# Designing a minibinder for an acidic, aromatic surface

How does a small helical protein hold on to a surface that is both greasy and negatively charged? That was the problem posed by our target, a DUF1824 family protein from Cyanophyceae. Its site mixes valines and aromatic rings, which favor burial, with aspartates and glutamates, which need water or a polar partner.

All the structures and binding effects we will discuss were computed by a structure prediction model, with none measured at the bench.

The target sequence: MSPNLREKVHQAVEALLNDLSVDSFVLCVTRDFWDSYDENDFLDAYKEADKYYRESIIYVTEILGCNGAVIKRSENNFPSWLPVDEACFWYLDARTFVLYWEHEDKELPVVVWLYAFNPMLRSHRLFNYEIEE

The starting binder: MSRVDRAVERFSRRLGRPIRNASEVIEVFLELVNEGYTPREIMRILSRLMGNDAALAHKLMTQAMRELKRTNREAGDVLREVIVLLLYQ

In silico complex, binder last:
């Protein structure tokens, strides 16, 4: 059991529920890969991030009092704009919460995110950022 | 008023809106490096210029870092440090 993670998830969920102007929280960050390109180090960090992601599913579900939907990229209902292989979604009245982990660049840490967006508005700028002209 | 606050005010006025692409990140970042701002100061300034949206800042700064590394590896390495600071705050 990771008591720091539970507290961090609780604070993130409460902030997202109470303030619609707040969109995201980092829940966990793995080691930095600045000077490492070893594939085994990546695999270890992915296992760690996946563990925290799955624990966070439990904590978010407890706080919200409703089950999330774990959806994989291979499924028809996975949003094409979400560049990860798996995510957990909670469809709430005001906003949708999405929990996932990603490794955006090999030299950066693996990150576990909790993100909230209004599916009826363009407020999910994370996945609609402007392409440079 | 701190130098961070002054930089945020200056670039906010010049841009007229939050940063929305990697090119704007690069432009602001390089000016701040040339003016001697620290990676932590740059992290704070860029984050505020993107509306304190950590997920957006992470994506745009990472794209900017990759673009900078192609032409200016040293600048890209500094921006990488800025991203790590953002993630650990």
């Amino acid at each position: 059991m990771s008591p720091n993670l539970r507290e961090k998830v609780h604070q993130a969920v409460e902030a997202l529920l109470n303030d619609l102007s707040v969109d995201s929280f980092v829940l966990c960050v793995t080691r930095d890969f600045w000077d490492s390109y070893d594939e085994n180090d990546f695999l270890d960090a992915y296992k760690e991030a996946d563990k925290y992601y799955r624990e966070s599913i439990i904590y978010v579900t407890e706080i919200l009092g409703c089950n999330g939907a774990v959806i994989k990229r291979s499924e028809n209902n996975f949003p094409s704009w979400l560049p990860v292989d798996e995510a957990c979604f909670w469809y709430l009245d005001a906003r949708t919460f999405v929990l996932y982990w990603e490794h955006e660049d090999k030299e950066l840490p693996v990150v576990v995110w909790l993100y909230a967006f209004n599916p009826m508005l363009r407020s999910h700028r994370l996945f609609n950022y402007e392409i440079e002209e | 008023m701190s130098r961070v606050d002054r930089a945020v005010e200056r670039f906010s006025r010049r841009l007229g809106r939050p940063i929305r692409n990697a090119s704007e990140v690069i432009e602001v970042f390089l000016e701040l490096v040339n003016e001697g701002y620290t990676p932590r100061e740059i992290m704070r300034i860029l984050s505020r210029l993107m509306g304190n949206d950590a997920a957006l800042a992470h994506k745009l700064m990472t794209q900017a870092m990759r673009e900078l590394k192609r032409t200016n590896r040293e600048a890209g390495d500094v921006l990488r440090e800025v991203i790590v600071l953002l993630l650990y705050q």

Each candidate was made from, and compared with, the best design so far, which we will call the parent. Changes were always in the binder.

## A54->L

We began in helix 4 with A54->L, and predicted affinity held steady. Alanine rested against the target's W113; leucine kept that contact and reached target V26 as well. Meanwhile, binder K59 lost its packing against target E104. The longer reach brought no net benefit, and alanine stayed.

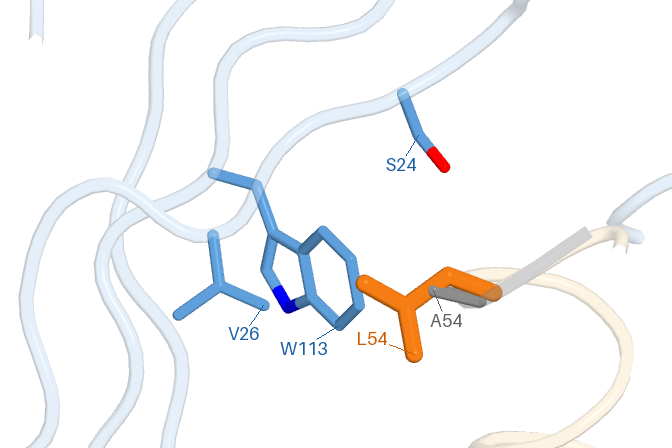
A54->L is shown with the old side chain in gray, the new one in orange, and target residues S24, V26 and W113 in blue. Dashes in these pictures mark polar contacts in a single prediction; the text goes by what most predictions agree on, which may be fewer bonds.

## Y88->R

With Y88->R, in helix 5, the modelled interaction got stronger. Both side chains lay against target V29 and hydrogen-bonded to the backbone of T30, so the contacts do not explain the gain. Perhaps a positive charge suited the acidic surroundings. This candidate became the parent.

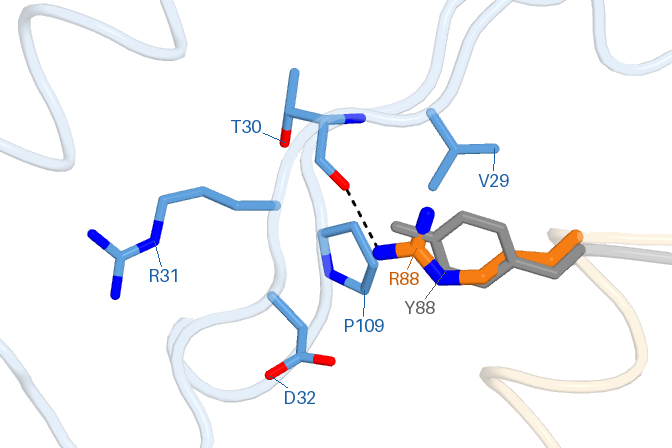
Y88->R appears beside target V29, T30 and D32.

## A55->L

Next came A55->L, in helix 4, and computed binding went up. Leucine preserved the backbone hydrogen bond to target S24 and the contacts with W113, Y115 and L126. Plausibly, it filled this hydrophobic patch more fully than alanine's methyl group. Although binder N21 and S23 lost contacts with target E132, as did binder L56 with target R125, the change was carried forward.

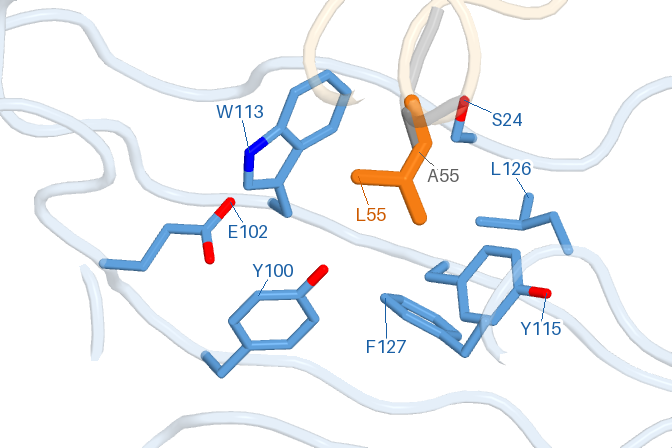
A55->L is drawn among target S24, W113, Y115 and L126.

## R88->F

Back in helix 5, R88->F came out behind in the prediction. In this parent, arginine formed a salt bridge with target D32 as well as its bond to the T30 backbone. Phenylalanine could make neither, keeping only the V29 contact, and binder L87 lost touch with target W113. The polar end of arginine probably mattered, and R88 remained.

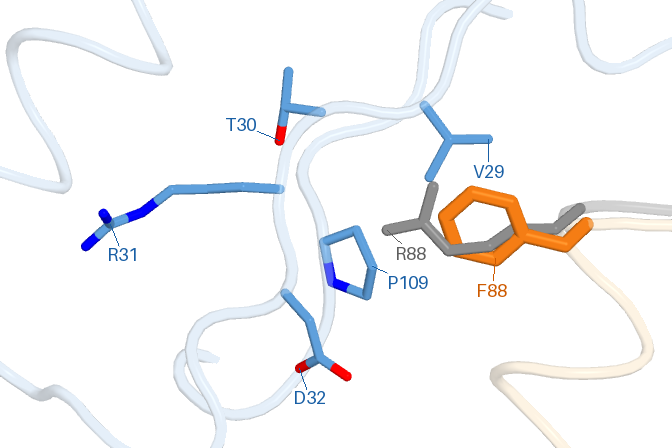
R88->F is shown near target V29, T30 and D32.

## L87->F

One position earlier, L87->F made predicted affinity fall sharply. Leucine nestled against target P109, V111 and W113, whereas phenylalanine traded W113 for V29. New hydrogen bonds from binder H58 to target E102 and E104 did not compensate. The rigid ring may have been the wrong shape for this hollow, and the parent stood.

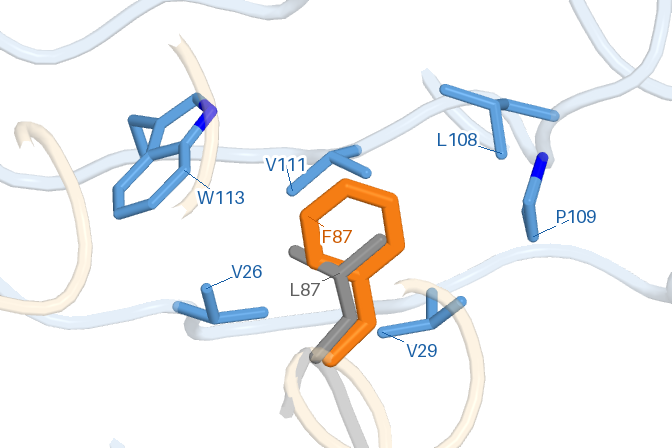
L87->F appears with target V29, P109, V111 and W113.

## T62->D and Q63->L

Together, T62->D and Q63->L in helix 4 made the modelled interaction much weaker. Threonine had leaned on target E104 and L108; aspartate kept L108 but placed a negative charge beside D105. At position 63, leucine still touched target I131 but lost glutamine's hydrogen bond to its backbone. The salt bridge from binder R73 to target E107 also disappeared. Repulsion was a plausible contributor, though neither change was tested alone. Both were dropped.

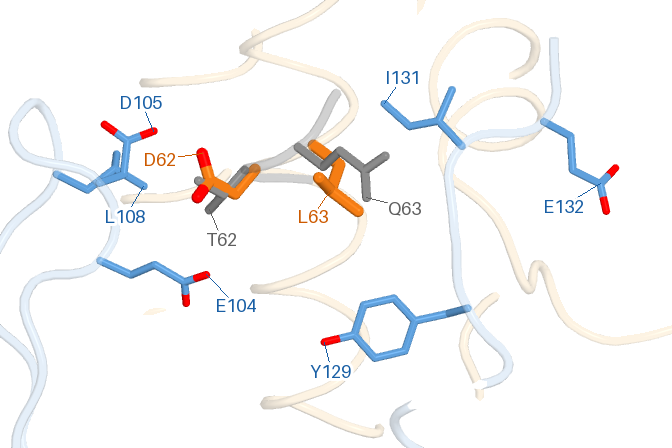
T62->D and Q63->L are drawn with target E104, D105, L108 and I131.

## D53->N and H58->Y

The candidate combining D53->N, in a loop, with H58->Y, in helix 4, came out ahead in the prediction. Aspartate had sat close to the like charge of target D23, and neutral asparagine hydrogen-bonded to it instead. Tyrosine kept histidine's contacts with target E104 and W113 and added L108. Relieved repulsion, broader packing or both could account for the gain. The pair entered the parent.

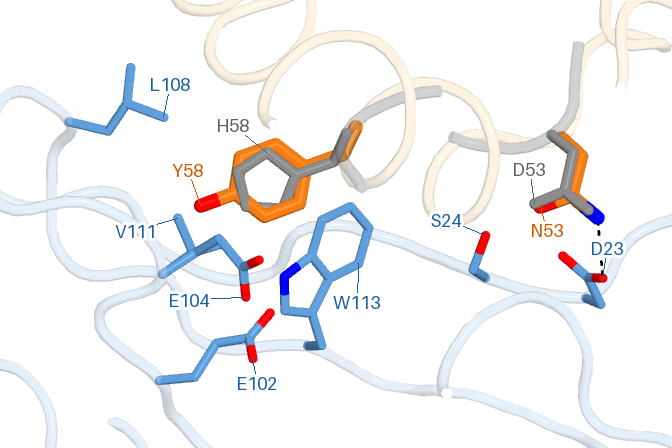
D53->N and H58->Y are shown with target D23, E104, L108 and W113.

## R80->Y

In helix 5, R80->Y left computed binding about level. Tyrosine replaced the salt bridge to target D32 with a hydrogen bond, preserved the contacts with W34 and E107, including the bond to the E107 backbone, and reached L108. Binder M65, however, lost its own contact with that leucine. It looked like an even exchange, and arginine stayed.

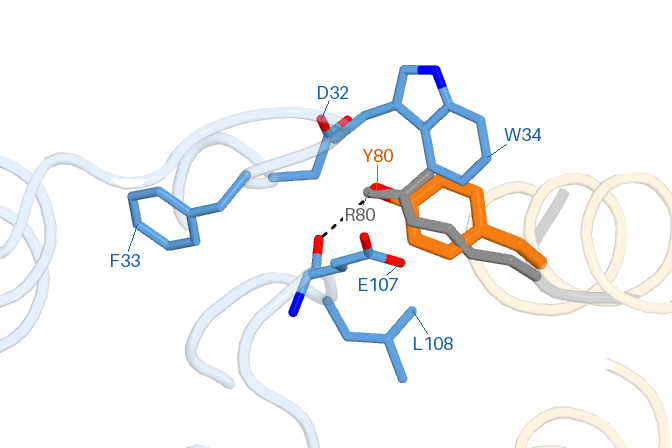
R80->Y appears beside target D32, W34, E107 and L108.

## Q63->G

Predicted affinity hardly moved with Q63->G in helix 4. In this parent, glutamine only grazed target Y129 and E130, and glycine just brushed Y129. There was apparently little to lose, and the parent was retained.

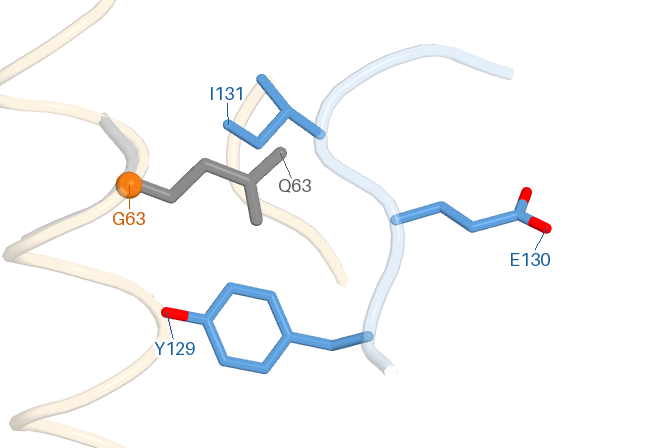
Q63->G is drawn near target Y129, E130 and I131.

## R80->I and L87->Q

With R80->I and L87->Q, both in helix 5, computed binding went down steeply. Isoleucine still met target W34 and E107, but could not bond to D32 or the E107 backbone. Glutamine merely skimmed the hydrophobic patch where leucine had been seated. Binder R66 also lost its salt bridge to target D105. Either mismatch in polarity might have been costly, and neither change was kept.

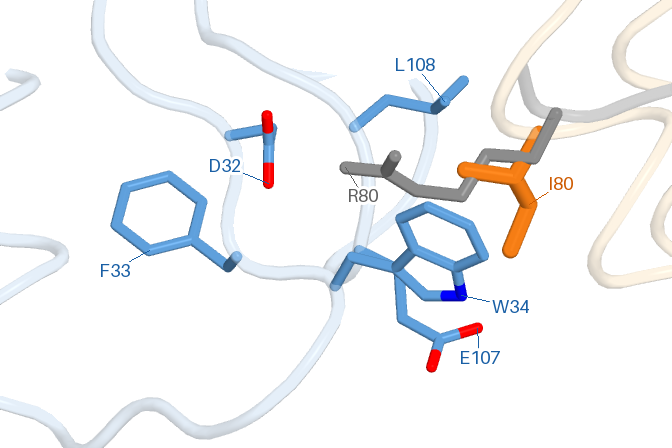
R80->I is shown with target D32, W34 and E107.

## L56->M

L56->M, in helix 4, was expected neither to help nor to hurt. Leucine made only glancing contact with target L126, and methionine found no consistent partner. The position seemed peripheral, and leucine stayed.

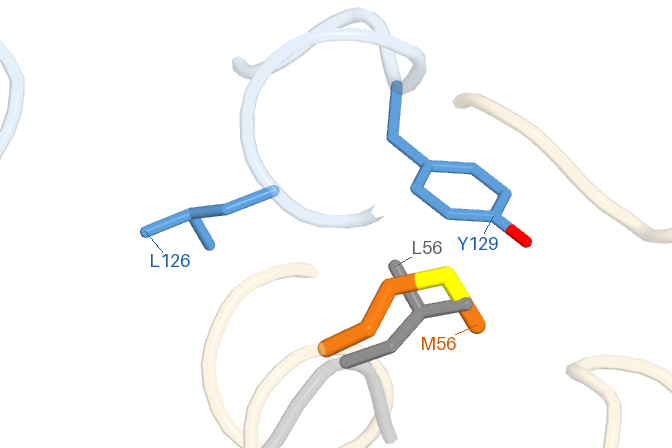
L56->M appears near target L126 and Y129.

## R20->Y

The loop change R20->Y drew level with the parent in the prediction. Arginine had no stable target contact at this stage. Tyrosine settled against target R125, while binder K59 lost its packing against target Y129. The new contact apparently added little, and the change was set aside.

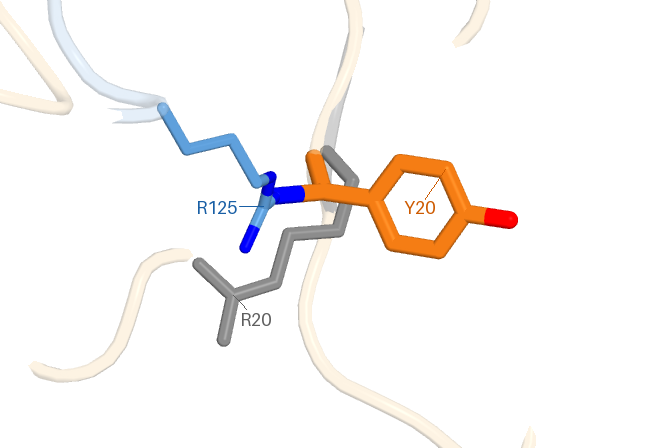
R20->Y is drawn beside target R125.

## Q63->E

After Q63->E, the modelled interaction was about as strong as before. Where glutamine had been loosely engaged, glutamate lay against target Y129, but it also brought its charge near E130. Those effects may have cancelled, and the parent stood.

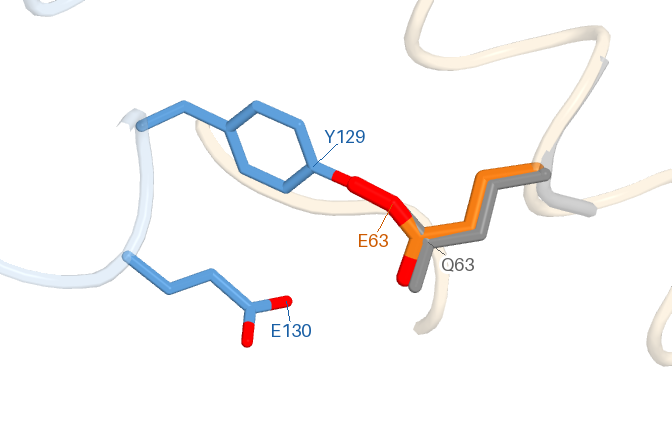
Q63->E is shown with target Y129 and E130.

## K59->S and L87->E

Pairing K59->S in helix 4 with L87->E in helix 5 was expected to hurt badly. Lysine had formed salt bridges with target E102 and E104 and lain along F127 and Y129, while leucine had covered P109, V111 and W113. This candidate could not be placed reliably on the target, so its contacts were unknown. Removing a positive charge and putting a negative one at a hydrophobic position were both plausible liabilities. The pair was discarded.

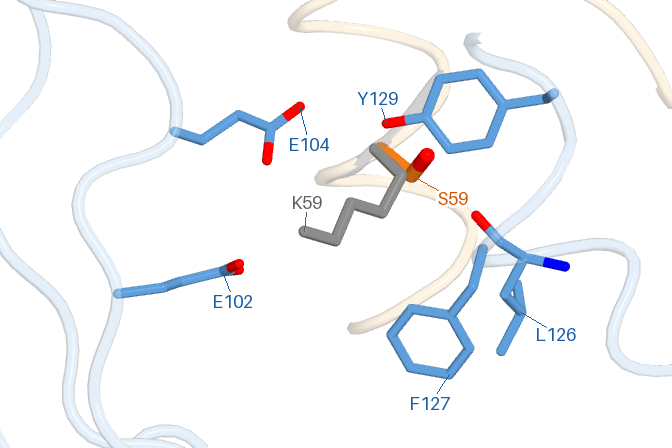
K59->S is laid onto the parent's pose beside target E102, E104, F127 and Y129.

## K69->M

K69->M, in helix 4, left predicted affinity essentially unchanged. Methionine stayed against target E107 but gave up lysine's salt bridge to it. That ion pair apparently contributed little, as can happen when water competes for the charges. Lysine was retained.

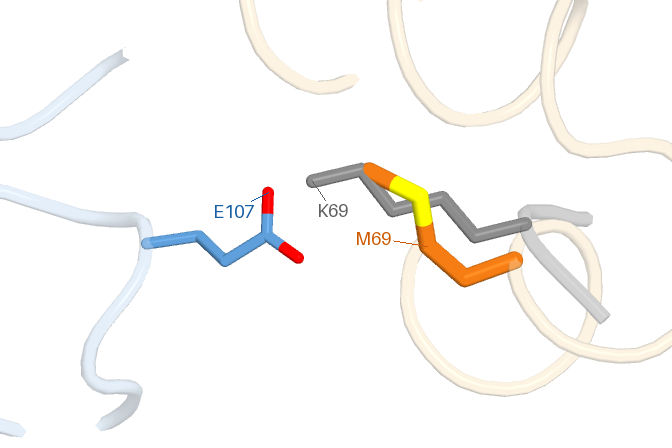
K69->M appears next to target E107.

## Q63->M

Computed binding stayed flat with Q63->M. Methionine made fuller contact with target Y129 than glutamine had, and binder R80 and V84 gained packing against target D32. Extra contacts did not translate into an advantage, so glutamine remained.

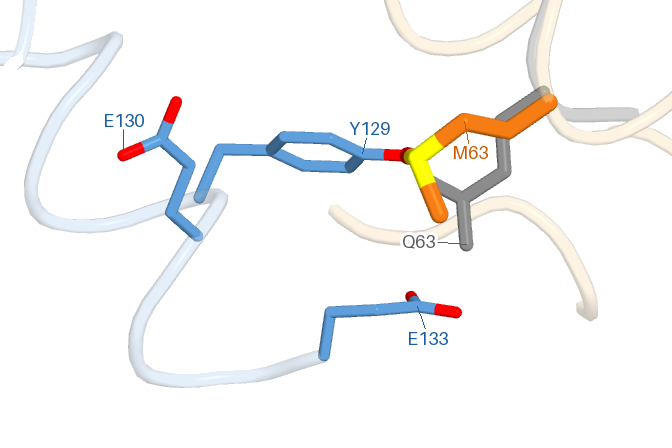
Q63->M is drawn with target Y129, E130 and E133.

## L55->Y and R80->E

When L55->Y in helix 4 was combined with R80->E in helix 5, predicted affinity fell. Tyrosine kept the contacts with target S24, W113 and Y115, lost F127, and gained Y100 and a hydrogen bond to E102. Glutamate surrendered arginine's interactions with target D32, W34 and E107, leaving a negative charge near E107. That loss seemed the likelier cause, but the changes were not separated. Neither was adopted.

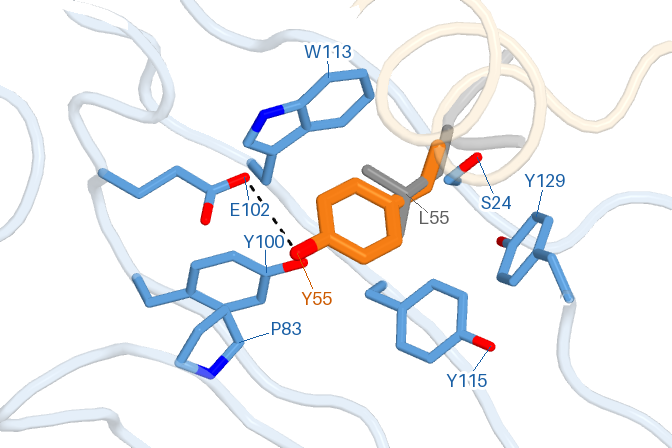
L55->Y is shown among target Y100, E102, W113 and Y115.

## R66->W

With R66->W, in helix 4, the modelled interaction was much the same. Arginine had formed salt bridges with target E104, D105 and E130. Tryptophan instead rested on E104 and hydrogen-bonded to D105, while binder T62 lost contact with target L108. The indole's packing and hydrogen bond may have made up for the missing charge. Arginine stayed.

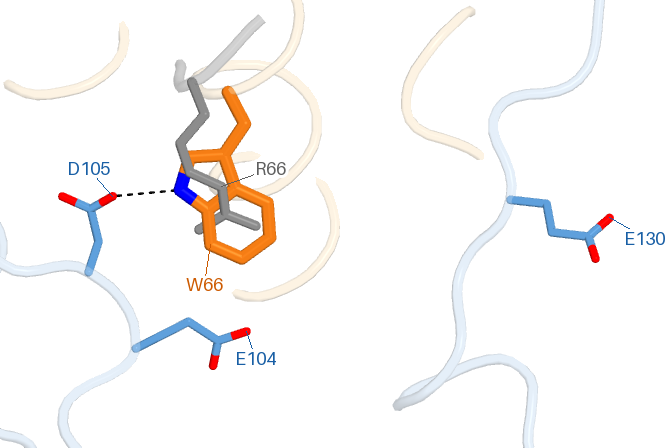
R66->W appears with target E104, D105 and E130.

## D53->N, A55->L, H58->Y and Y88->R together

The best design carried these four changes. It came out far ahead of the start in the prediction, with a confidently modelled interface.

Its sequence: MSRVDRAVERFSRRLGRPIRNASEVIEVFLELVNEGYTPREIMRILSRLMGNNALLAYKLMTQAMRELKRTNREAGDVLREVIVLLLRQ

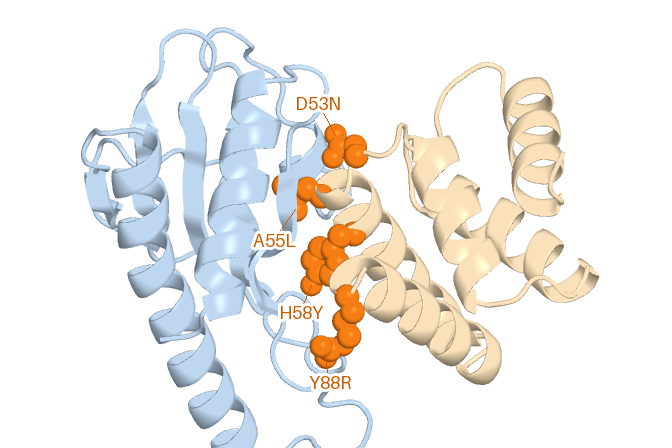
The whole complex is shown with the target in pale blue, the binder in pale orange, and side chains that differ from the start as orange spheres.

So what did this target want? The predictions favored a hydrophobic core, supplied by helices 4 and 5, around the target's W113. Leucine suited binder position 55 better than alanine. Leucine also appeared important at 87: phenylalanine alone was very costly, as were the pairs containing glutamine or glutamate there.

Around that core, the predictions favored side chains able to partner the target's acids and backbone. Binder N53 and Y58 helped as a pair, and arginine beat both aromatic residues tried at 88. Binder K59 and R80 held salt bridges in the best design, though K59 was never changed alone, and a hydrogen-bonding tyrosine served about as well at 80. Positions 20, 56, 63, 66 and 69 tolerated the single changes tried without benefiting.

The patterns to avoid, inferred largely from paired changes, were acids facing the target's acidic loops, as at binder positions 62 and 80, and the loss of hydrogen-bond donors at 80 and 88. Overall, the predictions favored well-fitted leucines in the middle, with positive or neutral hydrogen-bonding side chains around them.